Side-chain variants of a minibinder against an Agamous-like MADS-box protein AGL8 homolog

The target was the Agamous-like MADS-box protein AGL8 homolog from Mesangiospermae, possibly a single domain of it: MGRGKIVIQRIDNTTSRQVTFSKRRNGLLKKAKELAILCDAQVGLIVFSSTGKLYEFANNSMRSTIDRYNKIKEENNNMNPMSEVKVT

The starting binder had the sequence: PSDAELARRFAREHAPRYPGVIEVVLQRVGRRAVLSIAGPRRERGRRRVAAYLFVFIERPPRSLRREIREIVRDARAVLRLSGRVRVRVQ

In silico complex, binder last:
């Protein structure tokens, strides 16, 4: 079957969903870290699992990231209401 | 308070307004850019915010829109969402 074959593995309903979520979560985290390096950016990530478990990351600190978000949100509300573009 | 407590408080205060919608907010403040991505999740029939991503960029690259499209695509895959994407630009 060589390199041209795609092997599809069956995943049981409960355990496999949780493992797949962890792999996807780690992938998103990796992308966020790569963007932080590329753009010299402050990054925060907050993810909840299907069972409600919290995973968080901040390349500086979660406090400073949330404080910065709130400050920018307050400044934006005072200056320019945002226009919204819907993409489907 | 711990980072986990701060994150839970934030998620409670910023519950999603639109079920099934990924919200992407790009805000410009001077020469800076803020990207936030929030997406709903279902848990036992309930809708909750599943992820927030915040990126504060001091010097936005020329490729910023491409980078946003890529991370939104990855976020949709992580969250298993097929909902609408709302992009806000200032």
């Amino acid at each position: 079957m060589g390199r041209g074959k795609i092997v599809i593995q069956r995943i049981d309903n409960t355990t496999s969903r949780q493992v797949t979520f962890s792999k996807r979560r780690n992938g998103l985290l990796k992308k966020a870290k790569e963007l932080a390096i590329l753009c010299d950016a402050q990054v925060g990530l907050i993810v909840f699992s299907s069972t409600g478990k919290l995973y968080e990351f901040a390349n500086n600190s979660m406090r400073s990231t949330i404080d910065r978000y709130n400050k920018i949100k307050e400044e934006n509300n005072n200056m320019n209401p945002m226009s919204e573009v819907k993409v489907t | 308070p711990s980072d986990a407590e701060l994150a839970r408080r934030f998620a409670r205060e910023h519950a999603p307004r639109y079920p099934g919608v990924i919200e992407v907010v790009l805000q410009r403040v001077g020469r800076r850019a803020v990207l936030s991505i929030a997406g709903p999740r279902r848990e036992r029939g309930r809708r909750r915010v599943a992820a927030y991503l915040f990126v504060f960029i001091e010097r936005p690259p020329r490729s910023l829109r491409r980078e946003i499209r890529e991370i939104v695509r990855d976020a949709r895959a992580v969250l298993r969402l097929s909902g609408r994407v709302r992009v806000r630009v200032q």

All structures and outcomes below were predicted rather than measured, and real binding may differ.

The first trial, p.Glu67Val + p.Val89Asp, came out level with the starting binder in the prediction. In the binder's second helix, Glu67 had rested against target Leu35 and Leu38, whereas valine reached only Leu35. Position 89 traded a marginal contact with target Met82 for others with Arg3 and Gly4. The starting binder remained the parent sequence, which was replaced only when a variant came out ahead.

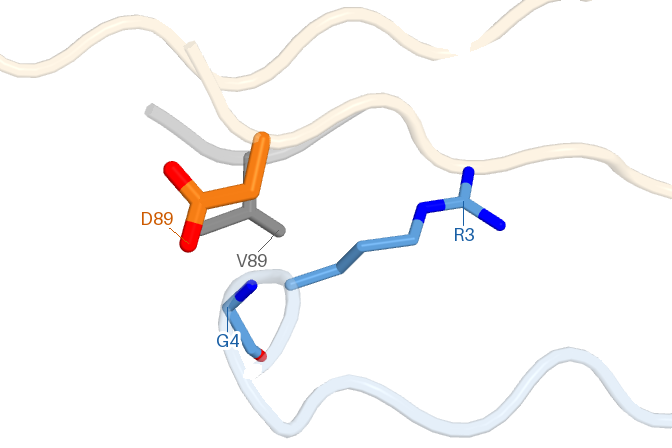
The p.Val89Asp swap near target Arg3 and Gly4 (blue), with the old side chain gray, the new one orange and the old binder overlaid on the new pose. In every panel, a dashed line is a polar contact in that particular model; only those that persist from model to model count as bonds in the text.

In trial 2, p.Gln90Asn left the prediction essentially unchanged. The binder's terminal glutamine had only grazed target Asn76, and the shorter amide found no lasting partner, so little appeared to depend on it.

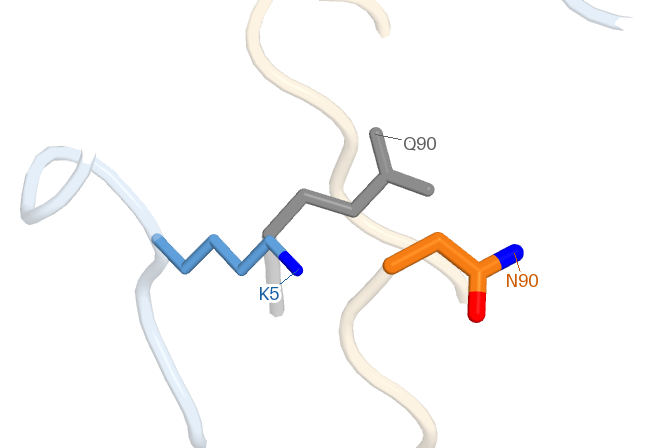
The p.Gln90Asn swap with target Lys5, the old binder superimposed on the new pose.

Trial 3, p.Ala4Arg, tied with the parent sequence. In the binder's first helix, alanine had brushed target Leu54 and Glu56. Arginine lay against Leu54 and hydrogen-bonded to its backbone, but these closer contacts brought no evident benefit.

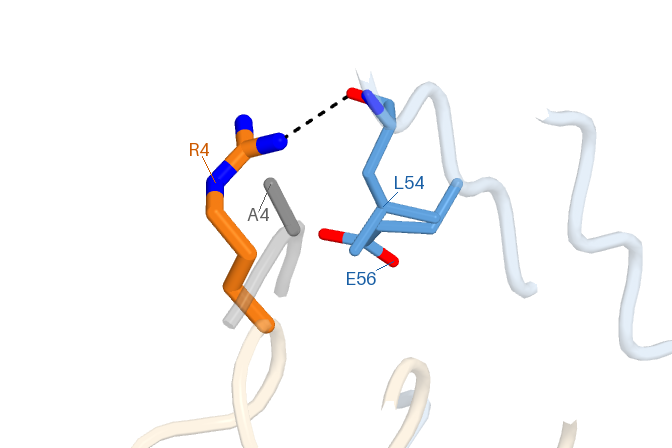
The p.Ala4Arg swap beside target Leu54 and Glu56.

Trial 4, p.Asp3Tyr, came out behind in the prediction. Binder Asp3 had touched target Met62 while lying near the similarly charged Glu56. Tyrosine removed that charge pairing, but the variant could not be placed reliably, leaving the setback without a structural explanation.

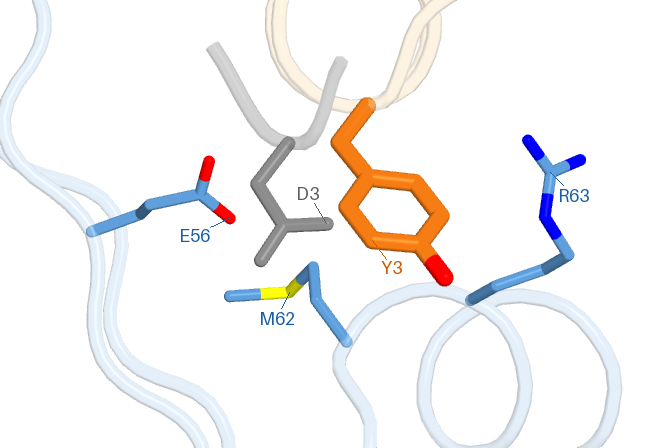
The p.Asp3Tyr swap with target Glu56, Met62 and Arg63.

With p.Val78Phe, trial 5 finished even with the parent sequence. Valine in the binder's second helix had contacted target Arg24 and Leu28. The aromatic ring kept Arg24, left Leu28 and reached Phe21, Arg25 and Val47, suggesting a site that had room for bulk without requiring it.

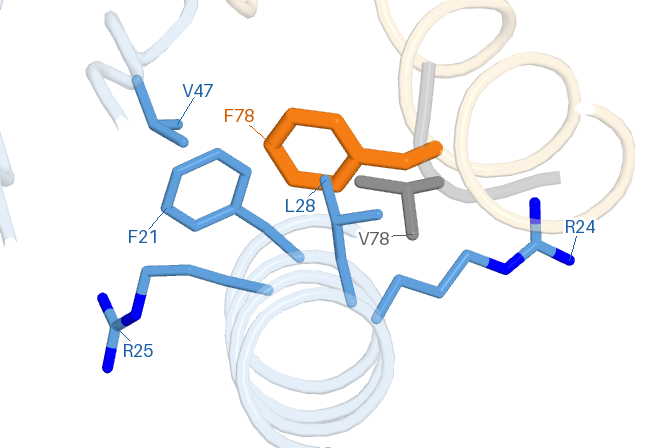
The p.Val78Phe swap among target Phe21, Arg24, Arg25, Leu28 and Val47.

Trial 6 combined p.His14Ser + p.Glu43Leu and came out neither ahead nor behind. Binder His14 had leaned on target Tyr69 and hydrogen-bonded to Lys73, and binder Glu43 had touched target Ser50. Neither replacement held a contact. Gains elsewhere, including a backbone hydrogen bond from binder Glu58 to target Cys39, may have compensated.

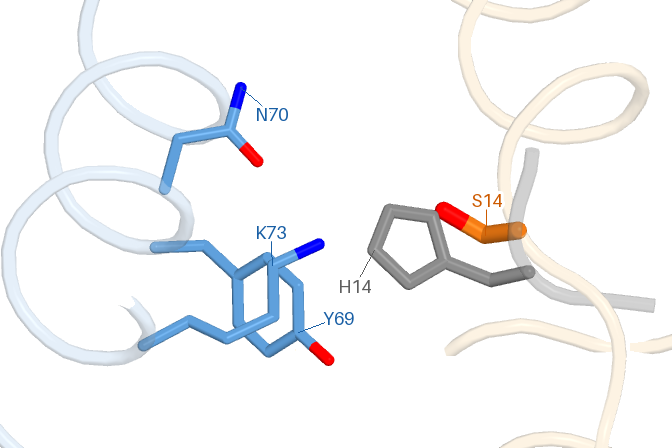
The p.His14Ser swap with target Tyr69, Asn70 and Lys73.

For p.Arg32Trp + p.Ala51Trp, trial 7, the prediction was level. Binder Trp32 lay against target Arg68, replacing a close approach of two positive charges, and binder Trp51 firmed up a faint contact with target Val47. Possibly offsetting this, binder Tyr52 and Arg80 lost their packing against target Ile46 and Arg24, respectively.

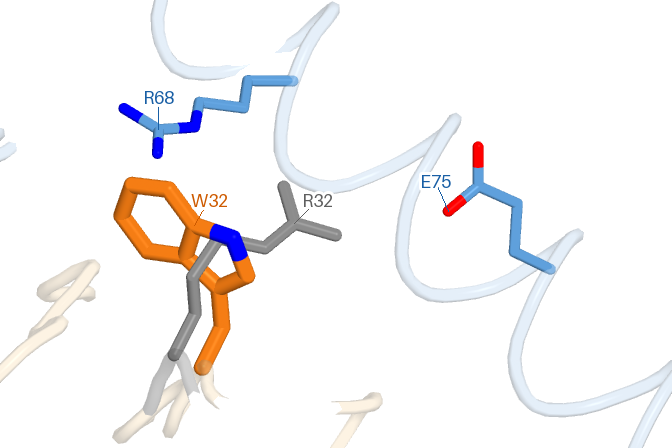
The p.Arg32Trp swap with target Arg68 and Glu75.

Trial 8, p.Arg32Gly + p.Arg80Lys, matched the parent sequence. The two binder arginines had sat near target Arg68 and Arg24, respectively, and neither replacement engaged the target steadily. Removing both potential repulsions, along with the packing against Arg24, gave no net advantage.

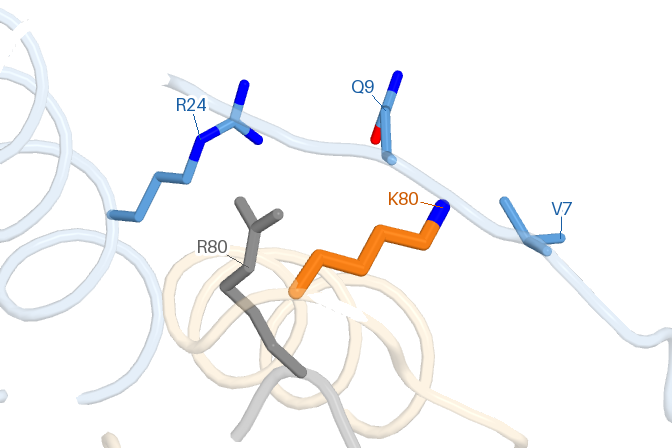
The p.Arg80Lys swap with target Val7, Gln9 and Arg24.

In trial 9, p.Arg32Lys + p.Tyr52Ile made no appreciable difference. Lysine kept a positive charge near target Arg68. In the binder's third strand, isoleucine lost tyrosine's side-chain contact with target Ile46 but retained the backbone hydrogen bond, which may have been the more important interaction.

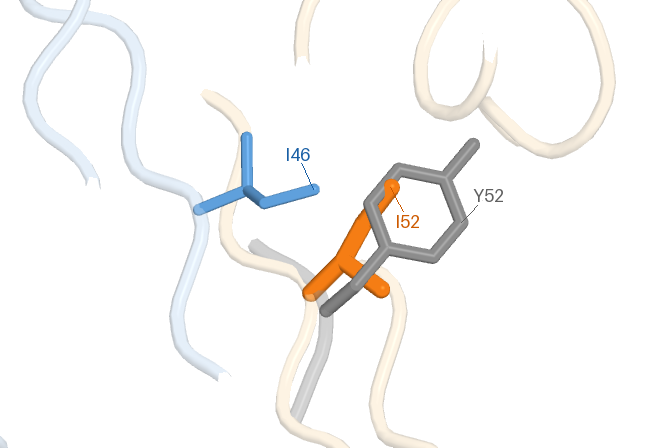
The p.Tyr52Ile swap opposite target Ile46.

The pair p.Pro1Gln + p.Ile71Met came out even in trial 10. Glutamine loosened the binder's N-terminal contact with target Arg63. Methionine kept target Lys31 and added Leu35, but binder Val55 lost that same leucine and binder Glu67 lost target Leu38, so packing seemed merely redistributed.

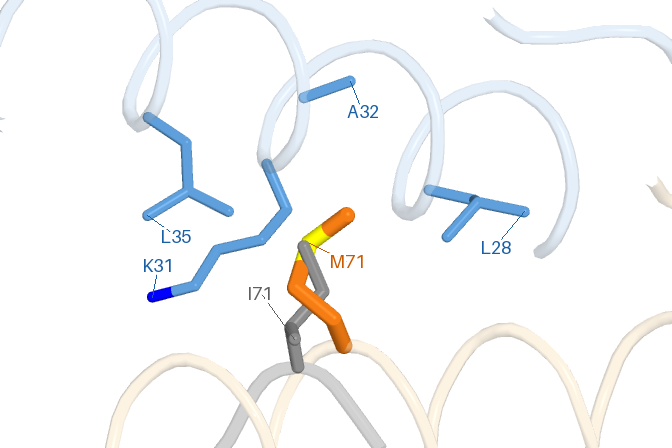
The p.Ile71Met swap facing target Leu28, Lys31, Ala32 and Leu35.

Trial 11, p.Glu67Met, was on a par with the parent sequence. Methionine stayed against target Leu35 and exchanged Leu38 for Cys39. As with valine in trial 1, a nonpolar residue at this position gave no advantage despite its hydrophobic neighbours.

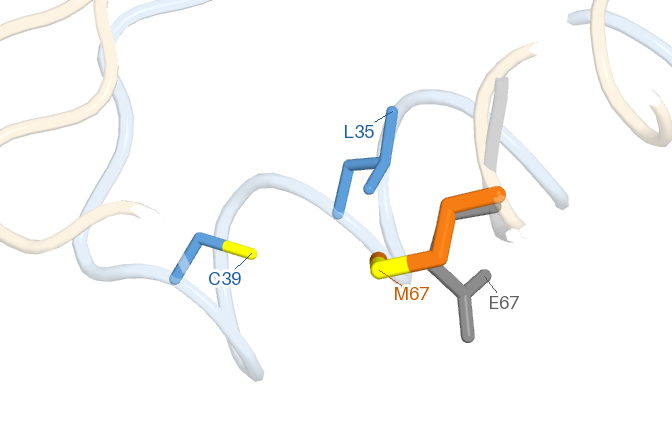
The p.Glu67Met swap with target Leu35 and Cys39, the old binder overlaid on the new pose.

With p.Arg80Gly in trial 12, the prediction held steady. Glycine in this binder loop gave up both the packing against target Arg24 and the charge conflict with it. Together with trial 8, this suggested that the arginine contributed little on balance.

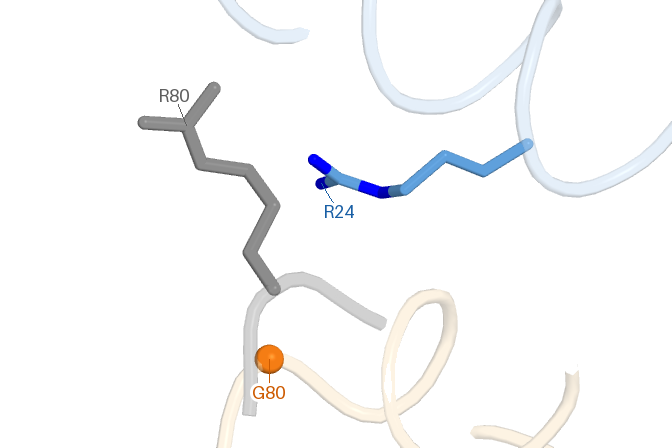
The p.Arg80Gly swap near target Arg24.

Trial 13, p.Asp74Ala, came out far ahead in the prediction. Aspartate in the binder's second helix had formed a salt bridge with target Lys31, whereas alanine settled against target Leu28. Elsewhere, binder Ala50 gained packing with target Phe48, and binder Glu58 a backbone hydrogen bond with target Cys39, although both had also appeared without benefit in trial 6. Alanine favors helices and avoids placing a charge beside a leucine, which plausibly outweighed the lost salt bridge. This variant became the parent sequence.

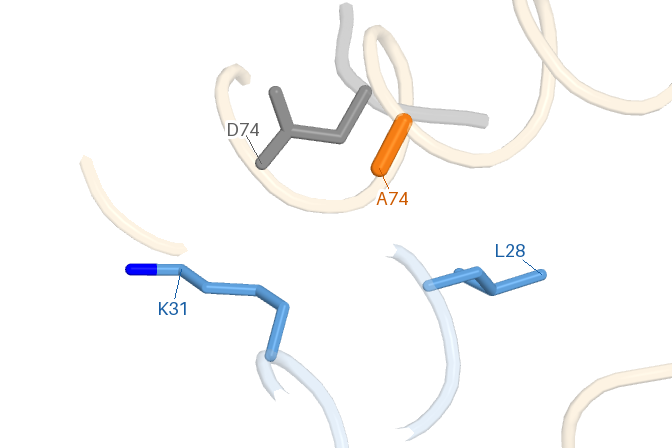
The p.Asp74Ala swap with target Leu28 and Lys31.

In trial 14, p.Arg65Trp + p.Val89Trp tied with the new parent sequence. Neither binder position had a persistent target contact before or after, so the large rings apparently added nothing to the interface.

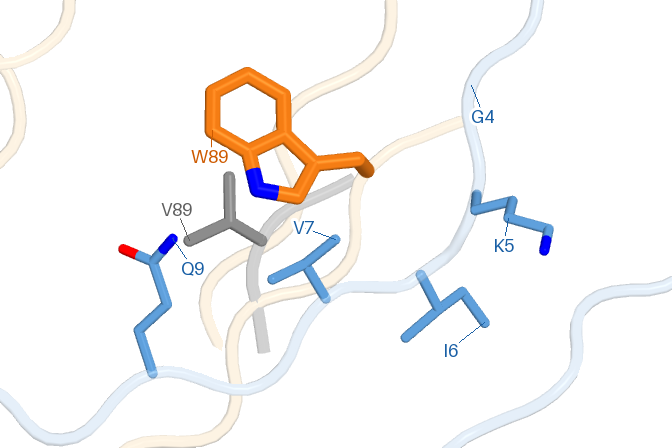
The p.Val89Trp swap with target Gly4, Lys5, Ile6, Val7 and Gln9, the old binder superimposed on the new pose.

The swap p.Phe56Val put trial 15 ahead in the prediction by a wide margin. In the binder's third strand, valine kept the backbone hydrogen bond to target Gln42 and the contacts with Arg68, Tyr69 and Ile72, while shedding the ring's packing against Gln42 and Thr65. Among other shifts, binder Val29 gained target Ile72 and Asn76, and binder Glu67 lost a salt bridge to target Lys31. A compact, beta-branched residue suits a strand and may have let the sheet fit the target helix better. The swap joined Ala74 in the parent sequence.

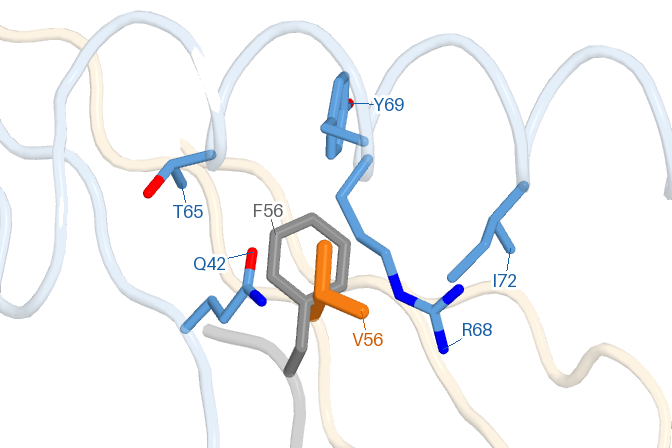
The p.Phe56Val swap among target Gln42, Thr65, Arg68, Tyr69 and Ile72.

Trial 16, p.Val49Ser, came out level. Valine in this binder loop had touched target Phe21, Ser49 and Ser50. Serine kept the contact with target Ser49 and hydrogen-bonded to the backbone of Ser50, while binder Val78 picked up target Phe21, in what looked like an even exchange.

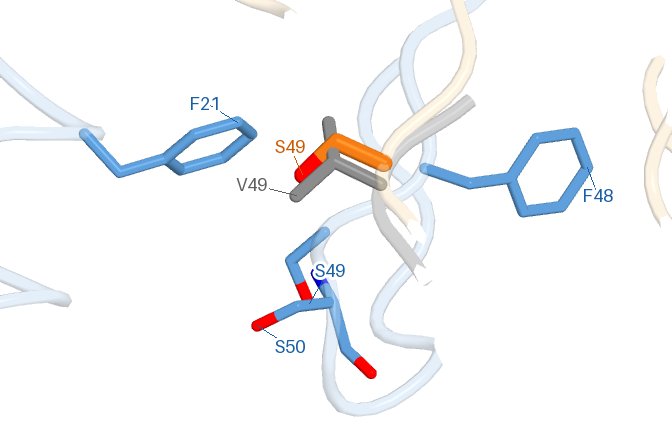
The p.Val49Ser swap with target Phe21, Phe48, Ser49 and Ser50.

In trial 17, p.Arg32Met fell behind the parent sequence in the prediction. Binder Arg32 still lay near target Arg68, but in this background it also touched Ile72 and formed a salt bridge with Glu75. Methionine retained only the Ile72 contact. Losing the bridge may explain the result, since the tolerated tryptophan, glycine and lysine had been tried, each with a second swap, in a parent sequence that lacked it.

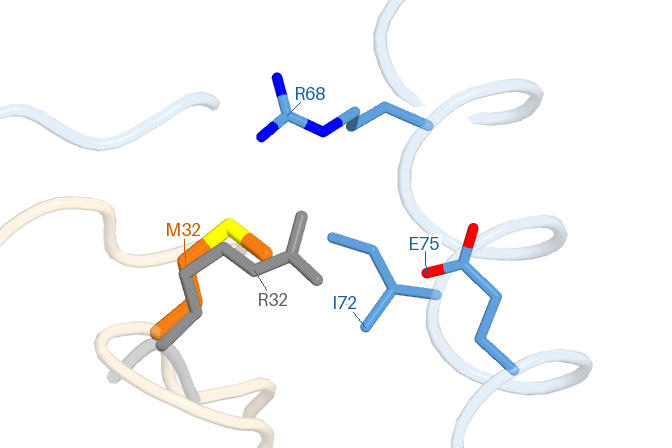
The p.Arg32Met swap with target Arg68, Ile72 and Glu75.

Trial 18 paired p.Val49Pro + p.Val55Ala and came out ahead in the prediction. Proline preserved the loop's contacts with target Phe21, Ser49 and Ser50. Alanine kept target Val43 but released Leu35, and binder Leu53 gained target Ala32 and Val43, while binder Arg59, Pro61 and Glu67 lost some packing. Proline may have stiffened the loop, or alanine allowed the strand to seat better, but neither was tested alone. Both were carried into the parent sequence.

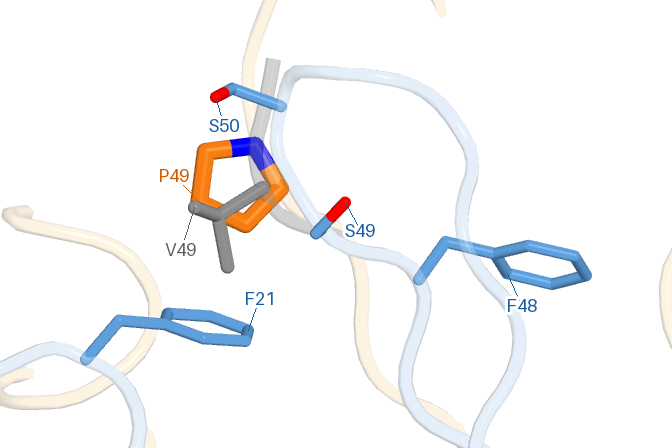
The p.Val49Pro swap with target Phe21, Phe48, Ser49 and Ser50.

With p.Gln27Asp, trial 19 finished level and was not carried forward. A hydrogen bond from the binder's first strand to target Lys73 became a salt bridge, suggesting that either polar partner served about equally well.

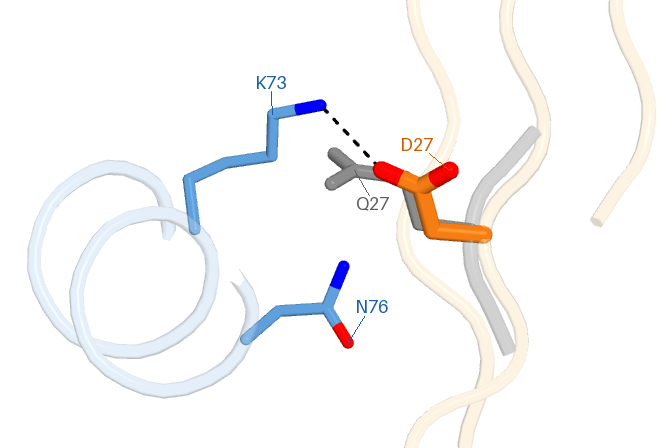
The p.Gln27Asp swap with target Lys73 and Asn76, the old binder overlaid on the new pose.

The best design overall was that of trial 18, carrying p.Val49Pro + p.Val55Ala + p.Phe56Val + p.Asp74Ala. It came out far ahead of the starting binder in the prediction, with a confidently modelled interface. Its sequence was: PSDAELARRFAREHAPRYPGVIEVVLQRVGRRAVLSIAGPRRERGRRRPAAYLFAVIERPPRSLRREIREIVRAARAVLRLSGRVRVRVQ

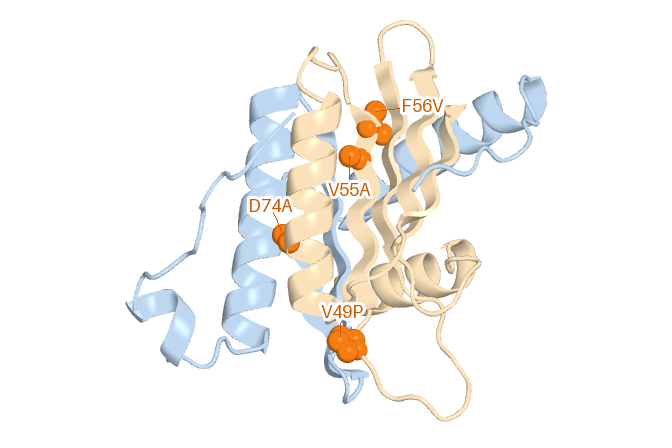
The final complex, with the target pale blue, the binder pale orange and the side chains that differ from the start as orange spheres.

Taken together, the predictions favored a binder whose third strand paired with the target's strand, with backbone hydrogen bonds from binder positions 50, 52, 54 and 56 to target Phe48, Ile46, Gly44 and Gln42. Nonpolar side chains surrounded this pairing. Binder Phe10 and Phe54 covered target Ile46, Ile66 and Tyr69, binder Ala7 and Ala11 met target Ile46, Leu54 and Phe48, and binder Leu53 lay against target Ala32, Val43 and Leu45, although none of these positions was varied.

The clearest predicted preferences were for compact nonpolar residues: alanine at binder position 74, facing target Leu28, and valine at position 56, facing target Arg68, Tyr69 and Ile72. Binder Pro49 and Ala55 were favored as a pair. The predictions argued against aspartate at binder position 74, phenylalanine at 56, tyrosine at 3, and methionine at 32 where arginine could reach target Glu75. Added bulk and the removal of like-charge pairs at the edge of the interface brought no predicted gain.